Variants of a nanobody against a Brucellaceae 2Fe-2S ferredoxin

The target is a 2Fe-2S ferredoxin from Brucellaceae, or possibly one domain of it: MSDAWRSYAGAPENGTVICASSDISDGCTKCLVLRADGKEFPLLLIRRDGILRGFVNACPHQYLPLNYRSDAILSTDGARLLCTAHDATFDVESGKCLSAGLDGLDAVPVADDENGNVVIRERQ

The starting nanobody, numbered sequentially along its chain: QWQLVESGGGLVQAGGSLRLSCTASGFTLSEYLMGWYRQTAGNEREWVAFINIFGLTKYADSVKGRFTISRDNAKNTVYLQMNSLKPEDTAVYYCAAPPLSSPRVGPGGYDYWGQGTPVTVSS

Co-folded model of the target and the binder:
Amino acid sequence: MSDAWRSYAGAPENGTVICASSDISDGCTKCLVLRADGKEFPLLLIRRDGILRGFVNACPHQYLPLNYRSDAILSTDGARLLCTAHDATFDVESGKCLSAGLDGLDAVPVADDENGNVVIRERQ
Amino acid sequence: QWQLVESGGGLVQAGGSLRLSCTASGFTLSEYLMGWYRQTAGNEREWVAFINIFGLTKYADSVKGRFTISRDNAKNTVYLQMNSLKPEDTAVYYCAAPPLSSPRVGPGGYDYWGQGTPVTVSS
């Protein structure tokens, strides 16, 4: 996993508690803003097939949130995230842009911890 | 009609600081993704930082922790605060904004550019 998510000024520290694991059901997305020390970090969570994934909620076109116009950001089959400001789509598993010539979403290392929380968890 | 004007460049010793300004006329810059780029002779322009319409900021790895982009909407101005400057930061610095209808973001995608402000960092 690339560490491009750390290029954002509000990127949270390893171990930061984001939400309860039960706040994001399988087949659902959750868009939220983490706030610390006067800085904001837009985060997108998705759970699919039991696997939790996170991305910076910023479409690489103009870095608008994917849910800029609507929270309906998941394709019918659950395999793609949709930028509601543009027609761009991204693979849920990798964050890669499925539109030609565009950068993908910046992945954020998240995990369910043993206490029933979603946390930032970098690999060591 | 519409213009971006950079200022604040100059000569500074390594370890020093500079604050660049980019003032827009003819449009409201807070409605656009604004960016700073830099260019050395014989090379392509290199992206440095951006700030989007919500205030989200992102930095190139080479400047993160040393440079800060910010915006003053009342002055229609975006700033680049450059601290802990190194000789490799020597370049002409440009601010840029995309066109109203363009979704393009990133290197080579901006429609509005200033004339640039030169920065020299001496060792």

All structures and binding outcomes here are computed predictions, and none comes from an experiment.

Round 1. With Y32N and F54I, the binder is predicted to rank far above the starting design, our first reference. F54 in CDR2 lies against target L64, P65 and Y68; the smaller isoleucine stays on L64 and leaves Y68, while binder N52 gains a hydrogen bond to the target Q62 backbone. Position 32 makes no lasting contact either way. Less bulk may let CDR2 settle closer, but we cannot separate the two swaps. Both carry forward.

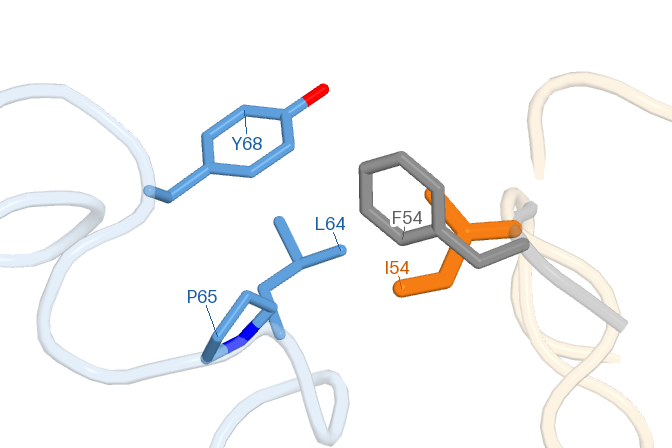
F54I, with the old side chain in gray, the new one in orange and target L64, P65 and Y68 in blue. Only one of the repeated predictions is pictured each time, with dashes for its possible hydrogen bonds; a bond that most other predictions lack is treated as absent in the text.

Round 2. Swapping in P98R and P99N is expected to make the nanobody a stronger binder. Neither CDR3 proline holds onto the target, whereas the R98 side chain hydrogen-bonds to the target H61 backbone, and both new residues bond through their backbones to target Q62. Further along, binder L100, R104 and V105 engage target Q62, H61 and L102, respectively. Proline restricts the backbone and lacks an amide hydrogen, so replacing the pair plausibly frees the loop to fit. This becomes the reference.

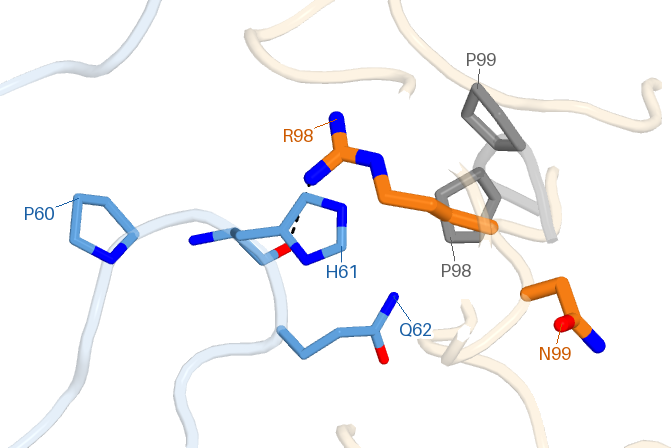
P98R and P99N beside target P60, H61 and Q62.

Round 3. The L33M, Y59K variant may well bind less tightly than the reference, by the prediction. Methionine keeps leucine's contact with target Y63 and adds Q62. Lysine preserves the main-chain pairing with target S7, but loses tyrosine's second bond there and its packing against target A9. In CDR3, R98 lets go of target Q62, and V105 of target G101. These losses seem to outweigh the gain, and neither swap is kept.

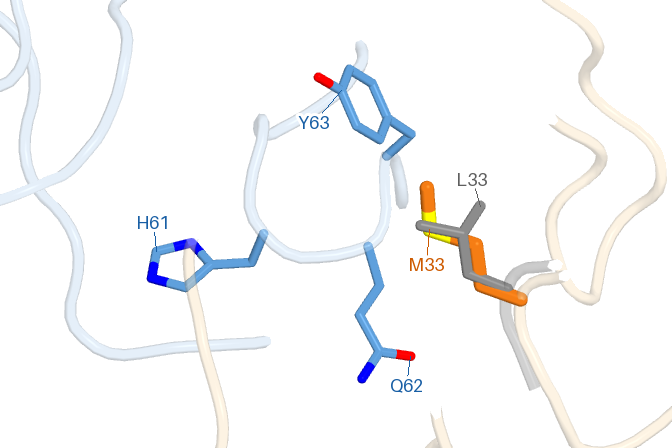
L33M near target H61, Q62 and Y63.

Round 4. With L56D and K58Y, the binder ranks far below the reference in predicted binding. The variant cannot be placed reliably, so we have only the old contacts to reason from. Binder L56 rests on target Y8 and P42, while K58 lies along target S7 and Y8 and forms a salt bridge with D106. Putting a carboxylate on a nonpolar patch and removing a charge pair could each be costly.

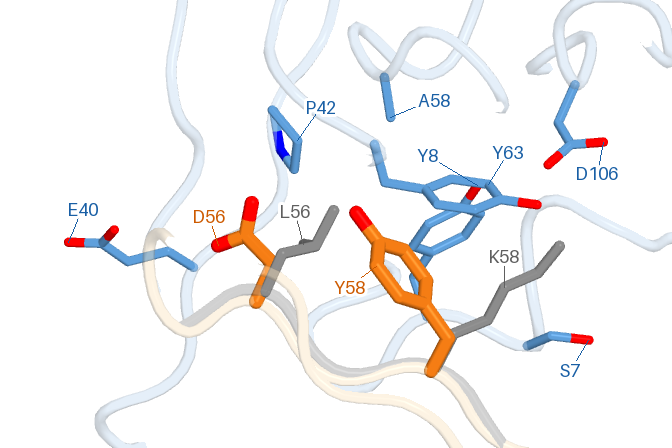
L56D and K58Y laid onto the reference pose, among target S7, Y8, E40, P42 and D106.

Round 5. Swapping in K58Y and S102N is predicted to leave a far weaker binder. Again no dependable binding geometry emerges. Tyrosine cannot replace the positive charge that K58 offers target D106, and asparagine may disturb the turn where the binder's S102 backbone bonds to target H61. Suspicion falls on K58Y because it recurs, though it has company both times.

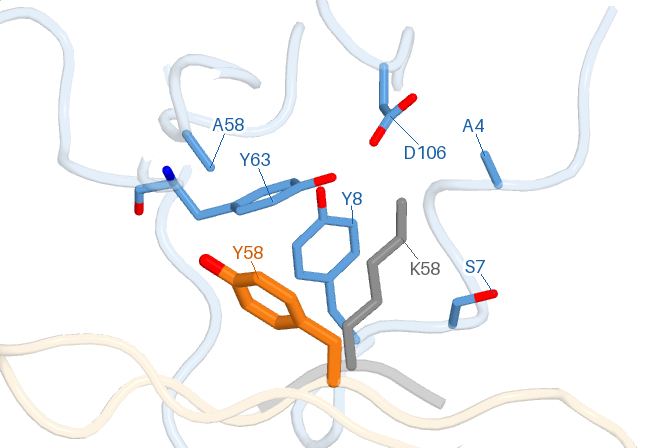
K58Y with target S7, Y8, Y63 and D106.

Round 6. As modelled, the R98D, V105L variant may well hold the target less tightly than the reference. Aspartate bonds to target Q62 through both side chain and backbone, but gives up arginine's bond to the target H61 backbone. Where valine sits against target G101 and L102, leucine only grazes target A100 and L102. Binder R104 picks up packing against target H61, apparently too little to compensate.

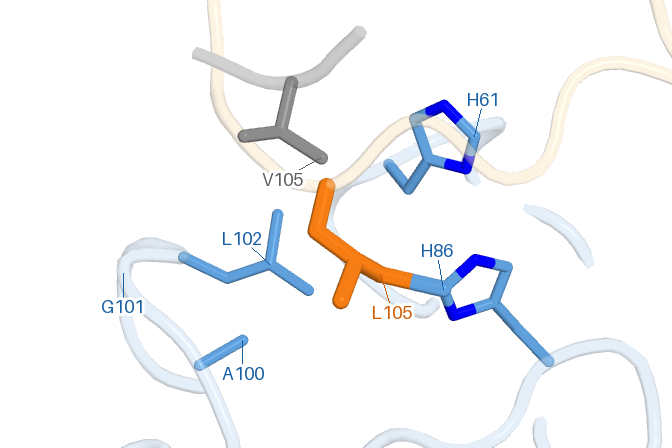
V105L beside target H61, A100, G101 and L102.

Round 7. With F50V and N52R, predicted binding falls far below that of the reference, and the arrangement of the complex is uncertain. In the reference, binder F50 leans on target Y63, and N52 hydrogen-bonds to the backbone of target Q62 and Y63. Valine probably cannot fill the space the ring leaves, and arginine looks too long for such close polar contacts.

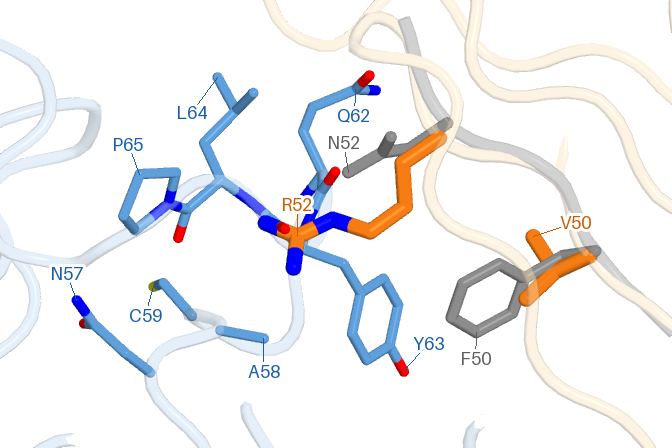
F50V and N52R superposed on the reference pose, near target Q62, Y63 and L64.

Round 8. Swapping in L56Y and K58L is expected to weaken binding greatly. There is no trustworthy pose from which to read new contacts. Leucine might mimic the aliphatic stem of lysine along target S7 and Y8, but it cannot pair with D106. Tyrosine, meanwhile, may fit poorly where binder L56 meets target Y8 and P42.

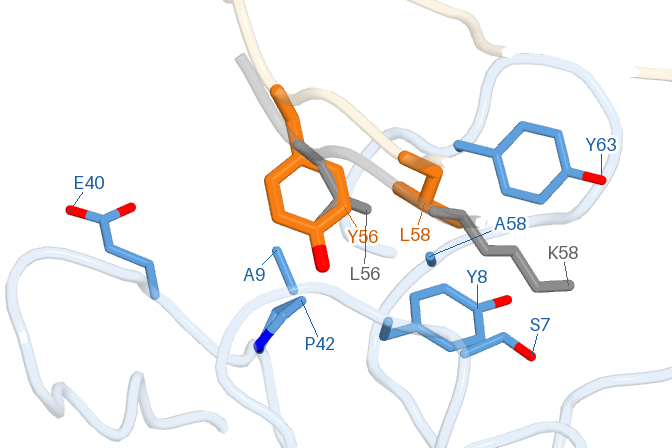
L56Y and K58L with target S7, Y8, A9 and P42.

Round 9. The L56I, S102Y variant is computed to bind far less tightly than the reference. Isoleucine retains leucine's contacts with target Y8 and P42, so the visible damage is in CDR3. Binder Y102 loses serine's backbone bond to target H61, R98 loses its bond to target Q62, and V105 comes off target G101 and L102. That suggests the large ring displaces the loop, although a cost from isoleucine cannot be excluded.

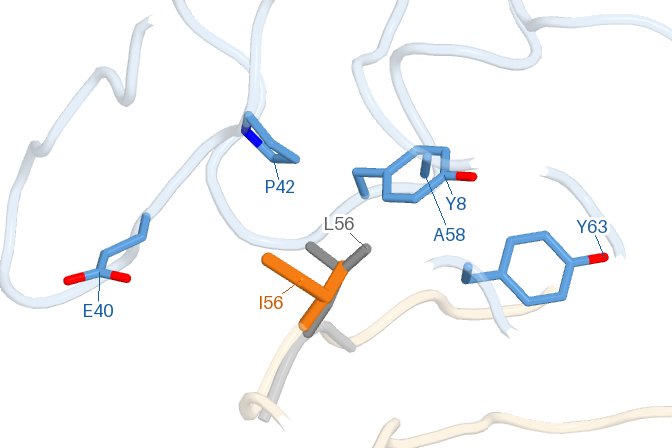
L56I next to target Y8, E40 and P42.

Round 10. With N99S and V105H, the binder likely ranks alongside the reference in predicted binding. Position 99 bonds to target Q62 through its backbone, which serine does just as asparagine did. Histidine keeps valine's contacts with target G101 and L102 and also reaches target H61. The extra contact brings no clear advantage, so the reference stands.

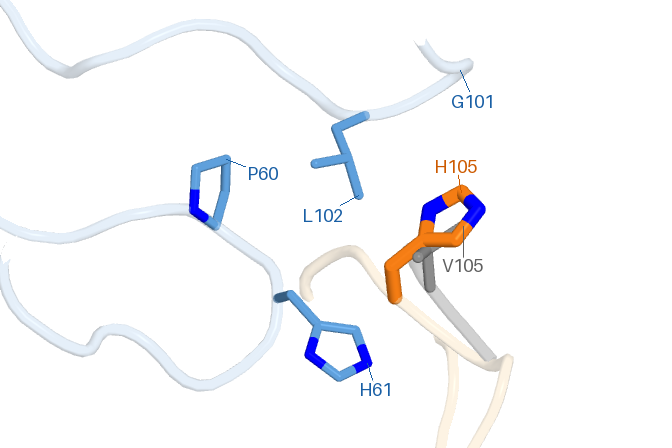
V105H among target P60, H61, G101 and L102.

Round 11. Swapping in F50V and N52Y is predicted to leave the nanobody a much weaker binder, with no well-defined position on the target. As in round 7, the swaps remove both the ring against target Y63 and the amide that bonds to the Q62 and Y63 backbone. An aromatic at binder position 52 evidently does not make up for losing one at 50, but the shared F50V prevents us from judging it separately.

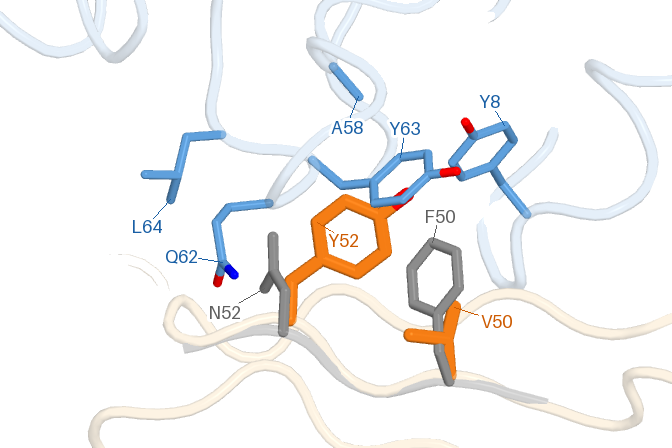
F50V and N52Y laid onto the reference pose, beside target Y8, Q62, Y63 and L64.

Round 12. The L56Y, L100H variant is modelled as binding far less tightly than the reference. Tyrosine keeps target P42 but loses Y8, and histidine only brushes target Q62, against which leucine packed. Binder Y59, R98 and V105 also lose contacts with target A9, Q62 and G101, respectively. Both loops seem to loosen, perhaps because flat, polar rings reproduce the fit of leucine poorly.

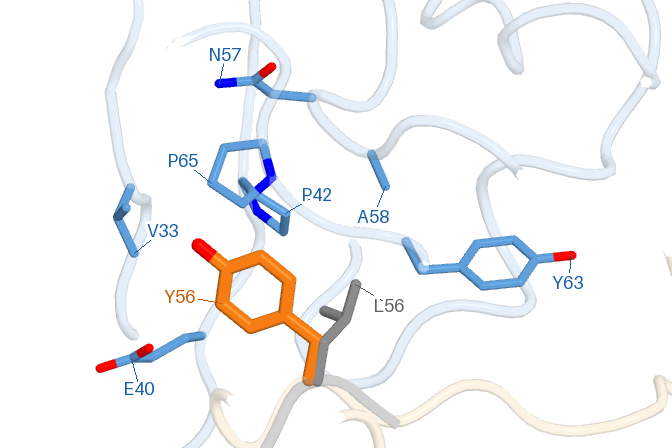
L56Y near target E40, P42, Y63 and P65.

Round 13. With N52R and L100V, the binder is expected to rank far below the reference. Its placement is too uncertain to assign contacts. Arginine probably disrupts asparagine's bonds to the target Q62 and Y63 backbone, and valine may fall short of target Q62. Binder F50 is intact this time, which strengthens the case for keeping N52 without isolating it.

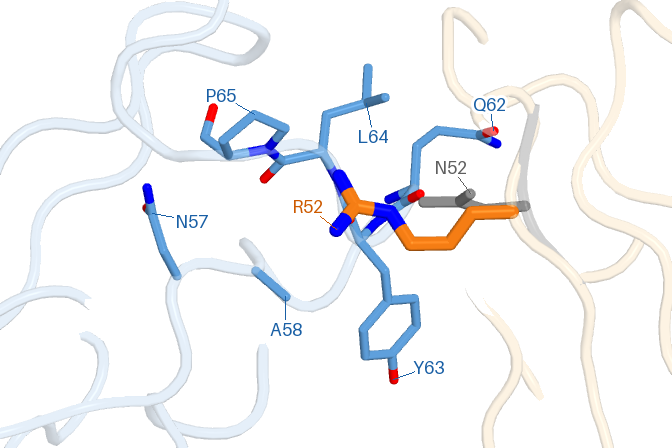
N52R overlaid on the reference pose, with target Q62, Y63, L64 and P65.

Round 14. Swapping in S102K and V105W is predicted to weaken binding. Lysine barely reaches target H61, to which the serine backbone was bonded, and tryptophan finds no stable contact in place of valine's with target G101 and L102. The larger side chains appear to draw this stretch of CDR3 off the surface.

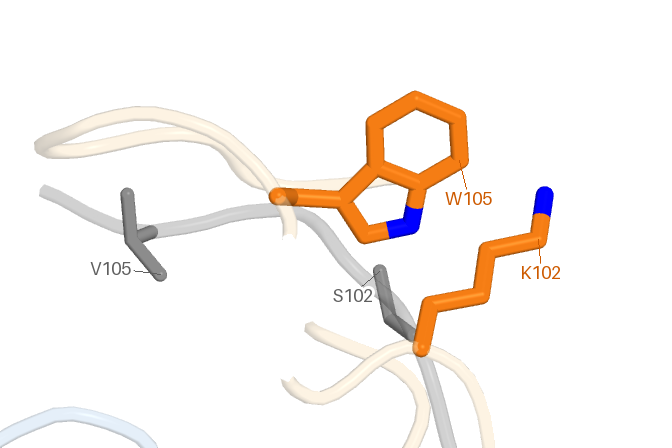
S102K and V105W, with the old binder laid onto the new pose and no target residue near enough to draw.

Round 15. The R98G, L100W variant is computed to bind much less tightly than the reference. Glycine loses arginine's bonds to target H61 and Q62. Tryptophan trades leucine's packing on target Q62 for target L64, and its backbone bonds to target H86. Binder L33 gains target Q62, while V105 loses target G101. CDR3 seems to rearrange, with new contacts that do not repay the lost ones.

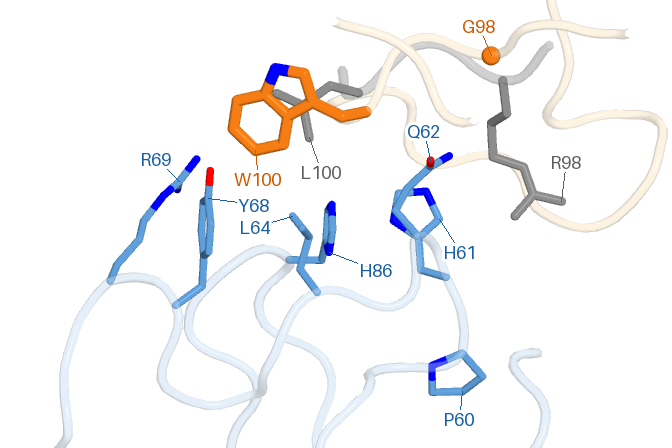
R98G and L100W with target H61, Q62, L64 and H86.

The best design is the round 2 reference, which carries Y32N, F54I, P98R and P99N and ranks far above the start in predicted binding, with a confidently modelled interface.

Its sequence: QWQLVESGGGLVQAGGSLRLSCTASGFTLSENLMGWYRQTAGNEREWVAFINIIGLTKYADSVKGRFTISRDNAKNTVYLQMNSLKPEDTAVYYCAARNLSSPRVGPGGYDYWGQGTPVTVSS

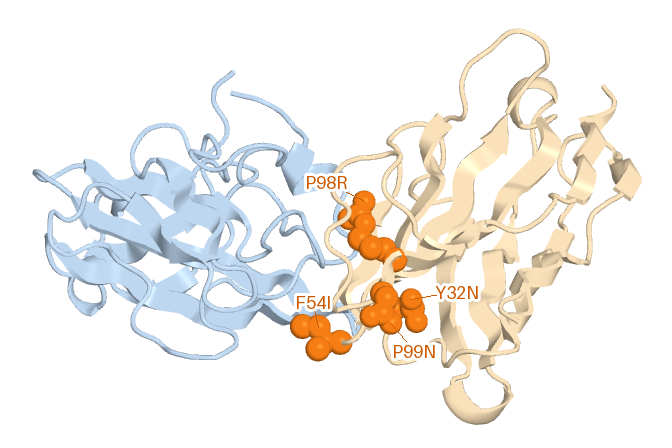
The whole final complex, with the target pale blue, the binder pale orange and side chains that differ from the start as orange spheres.

The predictions favor a binder that grips the target's H61 to P65 loop with both CDR2 and CDR3. That means hydrophobic L33 and F50 against target Y63, aliphatic I53 and I54 against target L64, with I54 also reaching P65 in the final model, and a compact amide at binder position 52 for the loop's backbone. Alongside, they favor L56 on target Y8 and P42, a positive K58 for target D106, and main-chain pairing of T57 and Y59 with target A9 and S7. Framework D61 and K64 add hydrogen bonds around target R6 to Y8.

In CDR3, the favored arrangement has no proline pair at 98 and 99, with R98 bonding to target H61, L100 against target Q62 and a small serine at 102. Binder positions 99 and 105 have some latitude, accepting serine and histidine together, with contact to target G101 and L102 preserved. Since every swap comes paired, advice on single positions is an inference, but the predictions argue against bulk at binder positions 52 and 102, shrinking F50, replacing L56 or L100, and giving up K58 or R98.